Changing a nanobody against a DUF3795 domain-containing protein

The target is a DUF3795 domain-containing protein from an unclassified Desulfotomaculum.

Target sequence: MNIAGDYDCSLVAPCGIFCGECPLFKANDNPEMLEDAKAKGYNISPCPGCRSIKGNCPVLETQCETFACANGHEVVFCFDCPDFPCVKLNPAADGADVLPHNIKVFNLCHIKQKGLEKFLEEAAHIKNRYYNGKIMIGKGPRID

Starting nanobody, numbered sequentially along its chain: EVQLVESGGGLVQAGGSLRLSCVASGITISTRSMAWYRQPPGNERDWVATIYESLTLYADSVKGRFTVSRDNAKNTLYLQMNSLEPEDTATYYCWDYKDRIWGQGTLVTVSS

Predicted complex (target, then binder):
């Protein structure tokens, strides 16, 4: 059965994060992925995806403000908000080596320009370029 | 030139159903977000539903009763309205997020 692109569409958060590559989502099939965090005292659980839990992310004490904002602007994706790109999507060096928060605007622009199906086809490659690409000034991140 | 033309409004009894259409020209609706809004008599415009590709959002007041959809071949946006209530009486508009364009609207009147 082929529906993988359409089947996975709901796993793309309003902010552009692909939940299918999130450790909390992957923990649904691999619960051992959370054992180190639990051993350190974090109260976390597997996540079924941001749209499914309406932004009540397991690592947060309250609803994700970016999710709530997109919902309050009545948009499916943040790229349709008149304030886009806003400070909630701003990149930061803090945590950038372990969290994909800096990829949001790139993903949103990719979805807007090329559509959701094409984004889902490329999502793993985009993530790999983010974490493992070598930065070359003027050329962006490259994978050898 | 972008134009959005709504149709399908009319008078309907409470509990009834109606399907609105929004025909677009000058744009391809399959590649953008589209929405339905409504303006009750004497009130401000209220959001009803948004669609982008297969993803949809609904205002709480219409969830389970209204369905937004589109026919890409006809470049037409639809709003299927079921279980209509007098409070659904309004002029209904389609909205194009990219070009920020409204249609002229189609009037829906729900009688008790």
């Amino acid at each position: 059965m082929n529906i993988a692109g359409d089947y996975d569409c709901s796993l793309v958060a309003p902010c552009g994060i692909f939940c299918g590559e999130c450790p909390l989502f992957k923990a649904n099939d691999n619960p051992e992925m959370l054992e180190d965090a639990k051993a350190k005292g974090y109260n976390i659980s597997p996540c079924p995806g941001c749209r499914s839990i309406k932004g009540n992310c397991p690592v947060l004490e309250t609803q994700c403000e970016t999710f709530a904002c997109a919902n309050g602007h009545e948009v499916v994706f943040c790229f349709d908000c008149p304030d886009f790109p806003c400070v909630k999507l701003n990149p930061a060096a803090d945590g950038a080596d372990v969290l994909p928060h800096n990829i949001k605007v790139f993903n949103l622009c990719h979805i807007k320009q090329k559509g959701l199906e094409k984004f889902l086809e490329e999502a793993a490659h985009i993530k790999n370029r983010y974490y493992n690409g070598k930065i070359m000034i003027g050329k962006g991140p490259r994978i050898d | 030139e972008v134009q959005l033309v709504e149709s399908g409004g009319g008078l309907v009894q409470a509990g009834g159903s109606l399907r609105l259409s929004c025909v677009a020209s000058g744009i391809t609706i399959s590649t953008r977000s589209m929405a339905w809004y409504r303006q009750p008599p004497g009130n401000e415009r209220d959001w009803v539903a948004t669609i982008y590709e297969s993803l949809t959002l609904y205002a709480d007041s219409v969830k389970g009763r209204f369905t937004v959809s589109r026919d890409n071949a006809k470049n037409t946006l639809y709003l299927q309205m079921n279980s209509l209530e007098p409070e659904d009486t309004a002029t209904y508009y389609c909205w194009d997020y990219k070009d920020r364009i409204w249609g002229q609207g189609t009037l829906v009147t729900v009688s008790s």

All structures and binding outcomes here are computer predictions, not measurements.

The first candidate carries Thr50Gly in the binder's CDR2, a change predicted to be highly detrimental to binding. Thr50 donates or accepts a hydrogen bond at the backbone of target Glu74, whereas the glycine variant has no reliable placement on the target. Removing the side chain removes that bond and makes the chain more flexible, and either could contribute. The starting design remains the current lead.

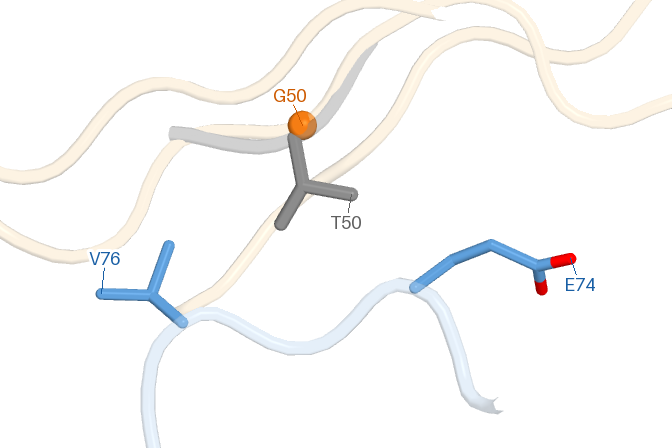
Thr50Gly is overlaid on the starting pose near target Glu74 and Val76, with the old side chain gray, the new residue orange and target residues blue. These views use one predicted model apiece and draw its polar contacts as dashes; the text follows the consensus of the predictions, so the two can differ.

With Ser33Ile/Thr50Leu, predicted affinity is far lower than that of the current lead. Binder Ser33, in CDR1, hydrogen-bonds to target Asp80, so this pair replaces two small hydrogen-bonding side chains with larger hydrocarbons. No convincing complex forms. Lost bonds and crowding are both plausible causes, and the two changes cannot be judged separately.

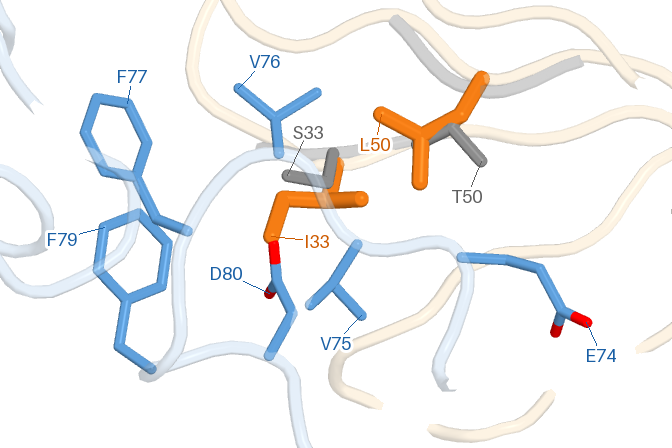
Ser33Ile/Thr50Leu is overlaid on the starting pose near target Glu74, Val76 and Asp80.

When Tyr52Phe/Arg100Phe is introduced, the modelled complex is much weaker. Binder Tyr52, in CDR2, lies against target Val76, Phe77, Phe79 and Ile111 and hydrogen-bonds to the Ile111 backbone. Phenylalanine keeps the ring but lacks the hydroxyl, which may explain why the pose becomes uncertain. Binder Arg100, in CDR3, has no consistent target contact, but its replacement could matter too.

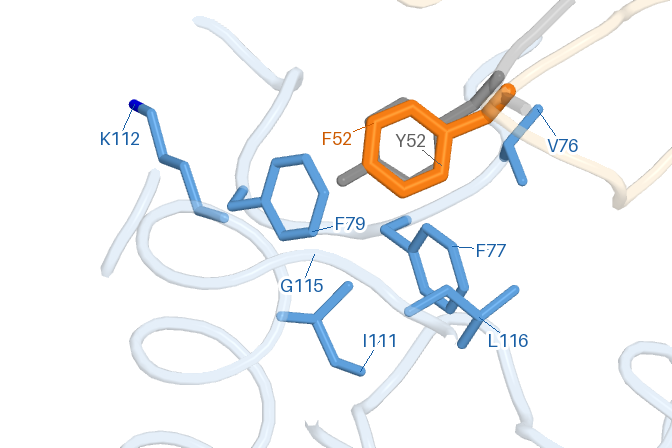
Tyr52Phe is shown with target Val76, Phe77, Phe79 and Ile111.

Leu57Glu, in CDR2, has a favorable predicted effect on binding. The leucine rests against target Val75 and Val76. Glutamate keeps the Val76 contact and forms a salt bridge with target Arg51, while binder Tyr37, in the framework, gains a hydrogen bond to target Glu74. These new polar contacts may outweigh the lost packing. This candidate becomes the current lead.

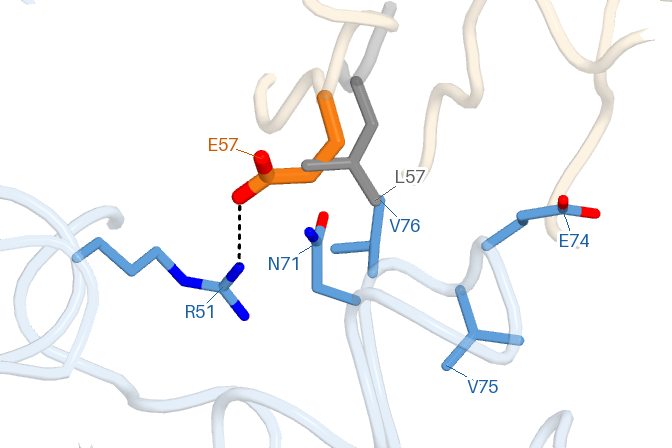
Leu57Glu is shown with target Arg51, Val75 and Val76.

For Ile51Thr/Glu53Asp, both in CDR2, the computed result is a large loss relative to the current lead. Binder Ile51 only grazes target Val76, while Glu53 lies against target Gly115 and Leu116 and hydrogen-bonds to the Leu116 backbone. The variant finds no dependable pose. Aspartate may be too short to make that bond, or a polar residue at 51 may unsettle the nanobody's own packing.

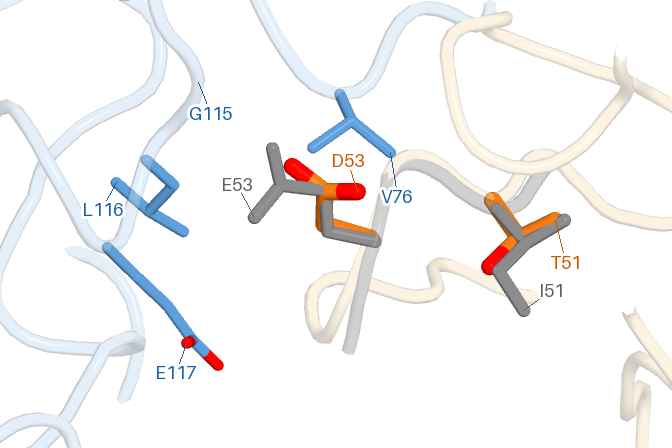
Ile51Thr/Glu53Asp is overlaid on the lead's pose near target Val76, Gly115 and Leu116.

Applied to the current lead, Arg100Thr is predicted to harm binding severely. Binder Arg100 only brushes target Pro82, yet with threonine the complex can no longer be placed with confidence. The contacts do not explain a loss this large. The result also means that Tyr52Phe cannot be assumed to have caused the earlier loss, since that candidate lacked Arg100 as well.

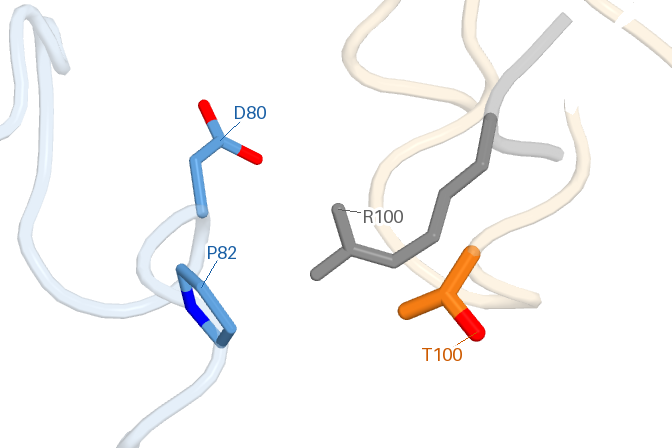
Arg100Thr is shown with target Asp80 and Pro82.

The Tyr52Glu/Arg100Thr variant appears, in the model, to have far lower affinity than the current lead. Binder Tyr52, which now also touches target Leu116, gives way to a charged side chain poorly suited to such hydrophobic neighbors, and no trustworthy pose emerges. However, Arg100Thr causes a large loss alone, so this candidate says little about position 52.

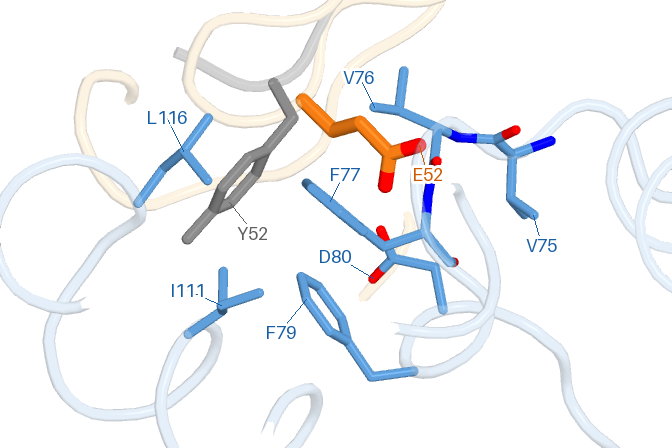
Tyr52Glu is overlaid on the lead's pose near target Val76, Phe77, Phe79, Ile111 and Leu116.

Introducing Ser54Asp/Tyr97Phe makes the predicted complex much weaker. Binder Ser54, in CDR2, has only a glancing contact with target Cys9. Binder Tyr97, in CDR3, hydrogen-bonds to the backbone of target Glu74 and packs against Val75 and Asp80. The variant adds a negative charge at one site, removes a hydroxyl at the other and has no well-defined pose. The pair does not reveal which change matters.

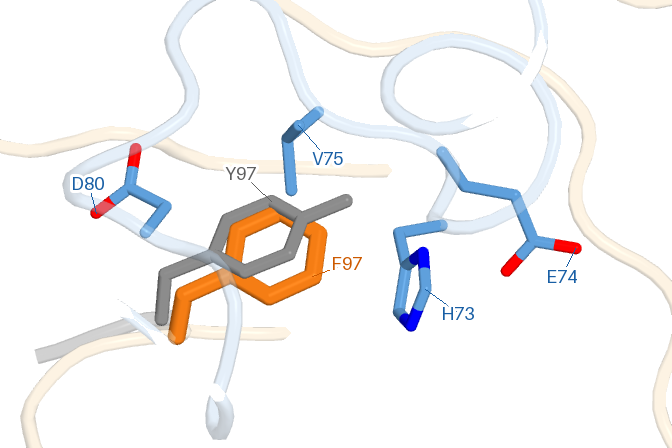
Tyr97Phe is overlaid on the lead's pose near target Glu74, Val75 and Asp80.

Ser54Asn has essentially no effect on predicted binding. The serine's faint contact with target Cys9 disappears, and asparagine finds no lasting partner. Position 54 seems to sit at the margin of the interface, where another neutral polar residue is tolerated. The current lead keeps its serine.

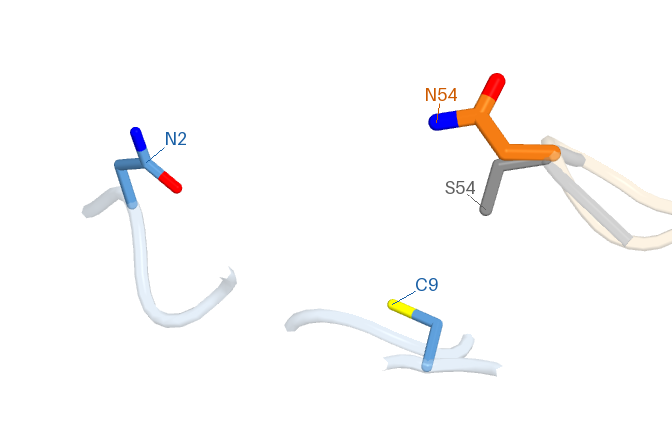
Ser54Asn is shown with target Asn2 and Cys9.

For Glu53Gln/Lys98Thr, the computed result is a gain over the current lead. Glutamine has the same reach as glutamate and keeps both the contact with target Gly115 and the hydrogen bond to the Leu116 backbone, though it no longer packs against Leu116. Binder position 98, in CDR3, makes no persistent target contact before or after. Removing a negative charge near target Glu117 might help, but neither change is tested alone. Both are carried into the new lead.

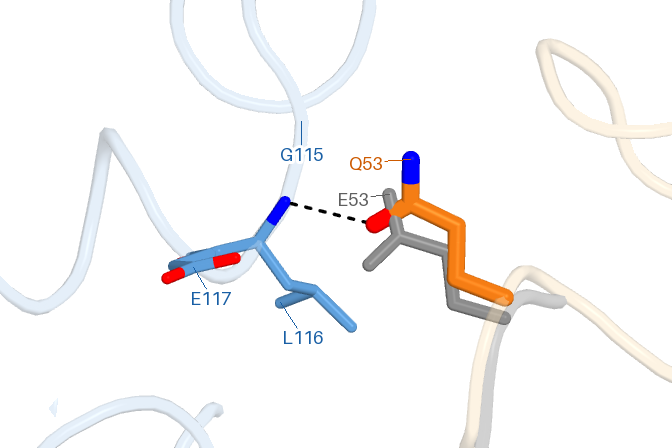
Glu53Gln is shown with target Gly115, Leu116 and Glu117.

Ser33Lys is predicted to be strongly detrimental to binding. A lysine might seem a natural partner for target Asp80, but replacing the serine that hydrogen-bonds to it leaves the binder without a credible pose. A likely reading is that the site has too little room for a long side chain.

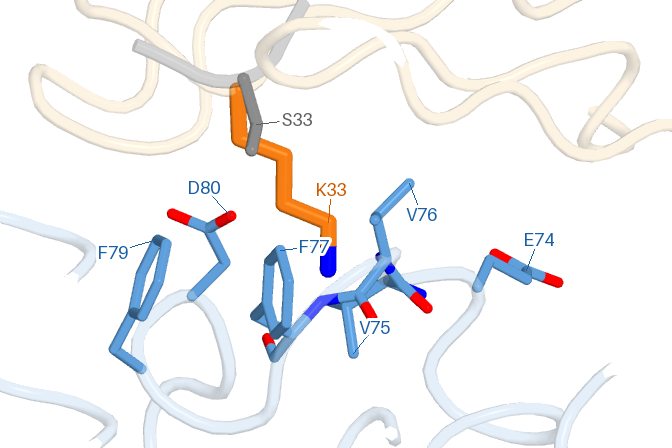
Ser33Lys is overlaid on the lead's pose near target Phe77, Phe79 and Asp80.

With Ser33Arg, predicted affinity is far below that of the current lead. Arginine can pair well with a carboxylate, yet the serine's bond to target Asp80 is gone and no reliable complex takes its place. Every replacement tried at binder position 33 is larger than serine, which suggests that fit matters more here than complementary charge.

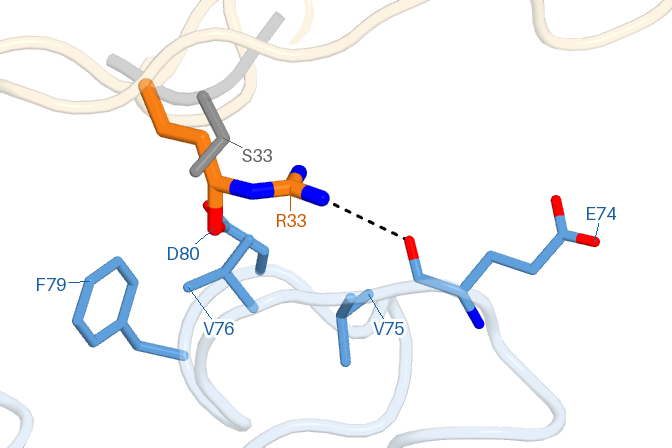
Ser33Arg is overlaid on the lead's pose near target Val76, Phe79 and Asp80.

When Glu57Val is introduced, the modelled complex is tighter. In the current lead, binder Glu57 contributes only its salt bridge to target Arg51. Valine gives that up and restores packing against target Val76, while binder Tyr37 loses its packing against target Glu74. The salt bridge is evidently dispensable. A compact side chain may fit beside Val76 better than leucine or glutamate, though the contacts do not fully explain the order. This candidate becomes the current lead.

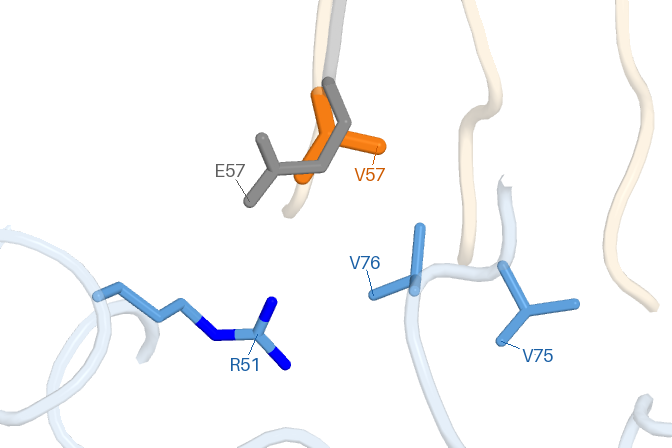
Glu57Val is shown with target Arg51, Val75 and Val76.

Leu55Val, in CDR2, makes no appreciable difference to predicted binding. Binder Leu55 nestles among target Cys9, Ser10, Val76, Phe77 and Leu116. The shorter valine keeps Cys9 and Val76, loses the others and picks up target Arg51. A smaller hydrophobic side chain apparently suffices in this patch, and the current lead retains leucine.

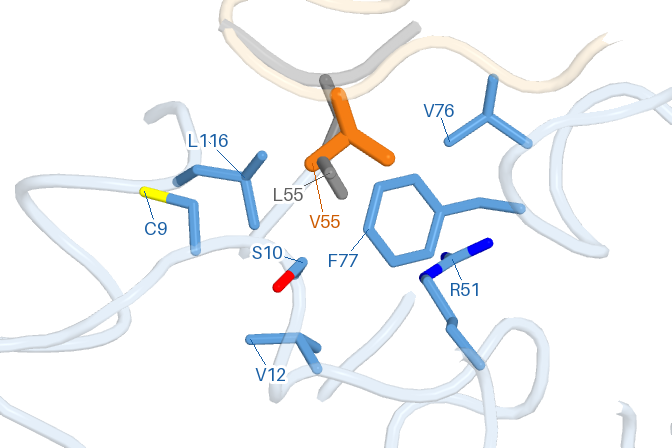
Leu55Val is shown with target Cys9, Ser10, Arg51, Val76, Phe77 and Leu116.

For Leu55Asp/Tyr97Ile, the computed result is a large loss against the current lead, with no settled pose. Aspartate would put a charge into the largely hydrophobic patch around target Val76, Phe77 and Leu116, where shedding water is costly. Isoleucine cannot make the hydrogen bond from binder Tyr97 to the backbone of target Glu74. On this evidence alone, either could be responsible.

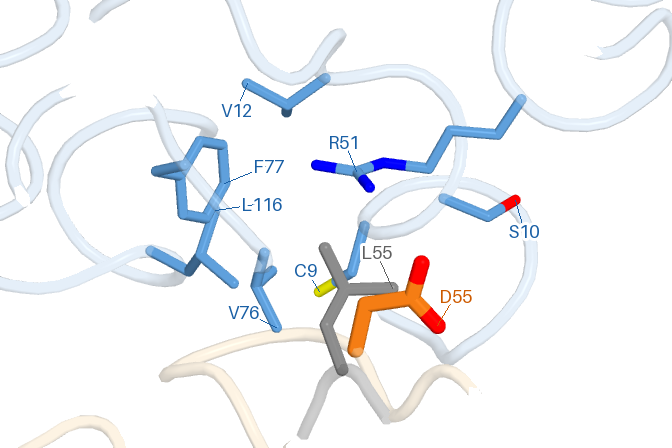
Leu55Asp is overlaid on the lead's pose near target Cys9, Val76, Phe77 and Leu116.

Applied alone, Tyr97Ile is predicted to be about neutral for binding. Isoleucine keeps the packing against target Asp80 but loses the Val75 contact and the bond to the Glu74 backbone. That bond therefore seems optional, which points to Leu55Asp as the main cause of the previous loss. It also casts suspicion on Ser54Asp in the earlier pair with Tyr97Phe, although neither of those is tested singly. The current lead keeps Tyr97.

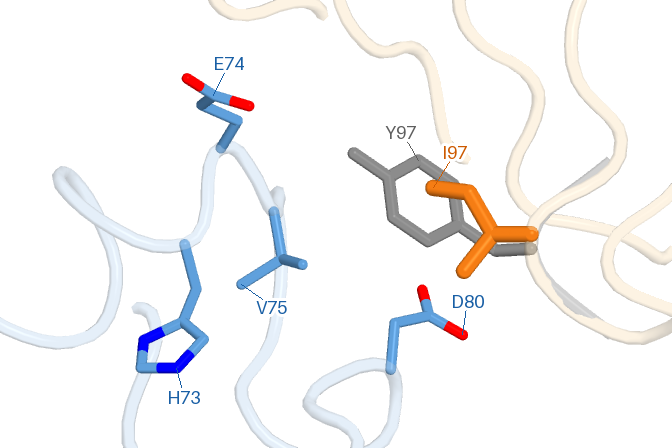
Tyr97Ile is shown with target Glu74, Val75 and Asp80.

With Leu55Ile, predicted affinity is about the same as that of the current lead. Isoleucine preserves the leucine's contacts with target Cys9, Ser10, Val76, Phe77 and Leu116 and adds Arg51, without apparent benefit. Together with the valine and aspartate results, this suggests that hydrophobic character matters more than exact shape at binder position 55. Leucine stays.

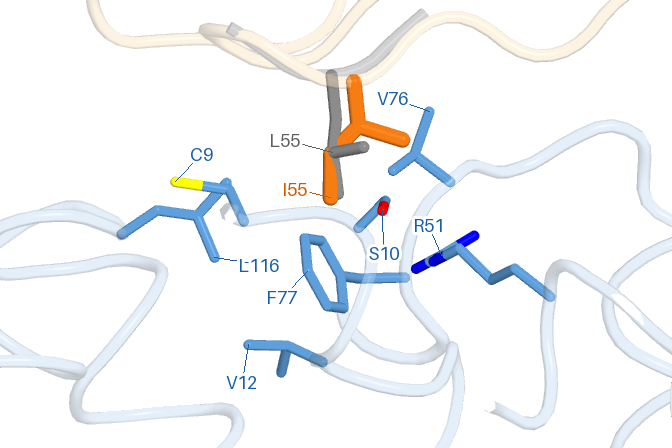
Leu55Ile is shown with target Cys9, Ser10, Arg51, Val76, Phe77 and Leu116.

The best design overall differs from the start by Glu53Gln/Leu57Val/Lys98Thr. It is predicted to bind far better than the starting nanobody, and its interface is modelled with confidence.

Final sequence: EVQLVESGGGLVQAGGSLRLSCVASGITISTRSMAWYRQPPGNERDWVATIYQSLTVYADSVKGRFTVSRDNAKNTLYLQMNSLEPEDTATYYCWDYTDRIWGQGTLVTVSS

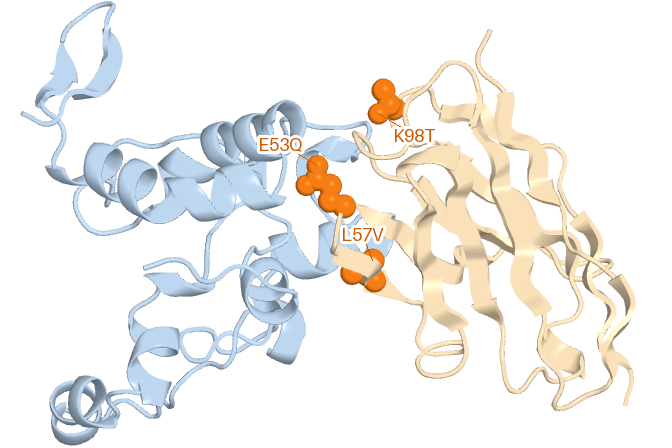
The whole final complex is shown with the target pale blue, the binder pale orange and the side chains that differ from the start as orange spheres.

The predictions favor a binder that covers the target's hydrophobic patch around Val76, Phe77, Phe79, Ile111 and Leu116, mainly with CDR2. Binder position 55 suits leucine, isoleucine or valine, and valine is the best residue tried at 57. Tyr52 supplies broad packing and a bond to the Ile111 backbone, so it is sensible to keep, although it is never changed alone.

Around that patch, the predictions favor small hydroxyl-bearing residues: binder Ser33 for target Asp80 and binder Thr50 for the Glu74 backbone. Gln53, favored in company with Thr98, reaches the backbone of target Leu116. In the final model, framework residues Tyr37 and Trp47 also meet target Glu74, and binder Asp60 forms a salt bridge with target Lys54, which lies close to the like charge of binder Lys63. Position 54 tolerates asparagine and position 97 tolerates isoleucine.

The predictions argue against long basic side chains at binder position 33, glycine at 50 and, most likely, aspartate at 55. They also favor keeping Arg100, even though its contacts do not reveal why.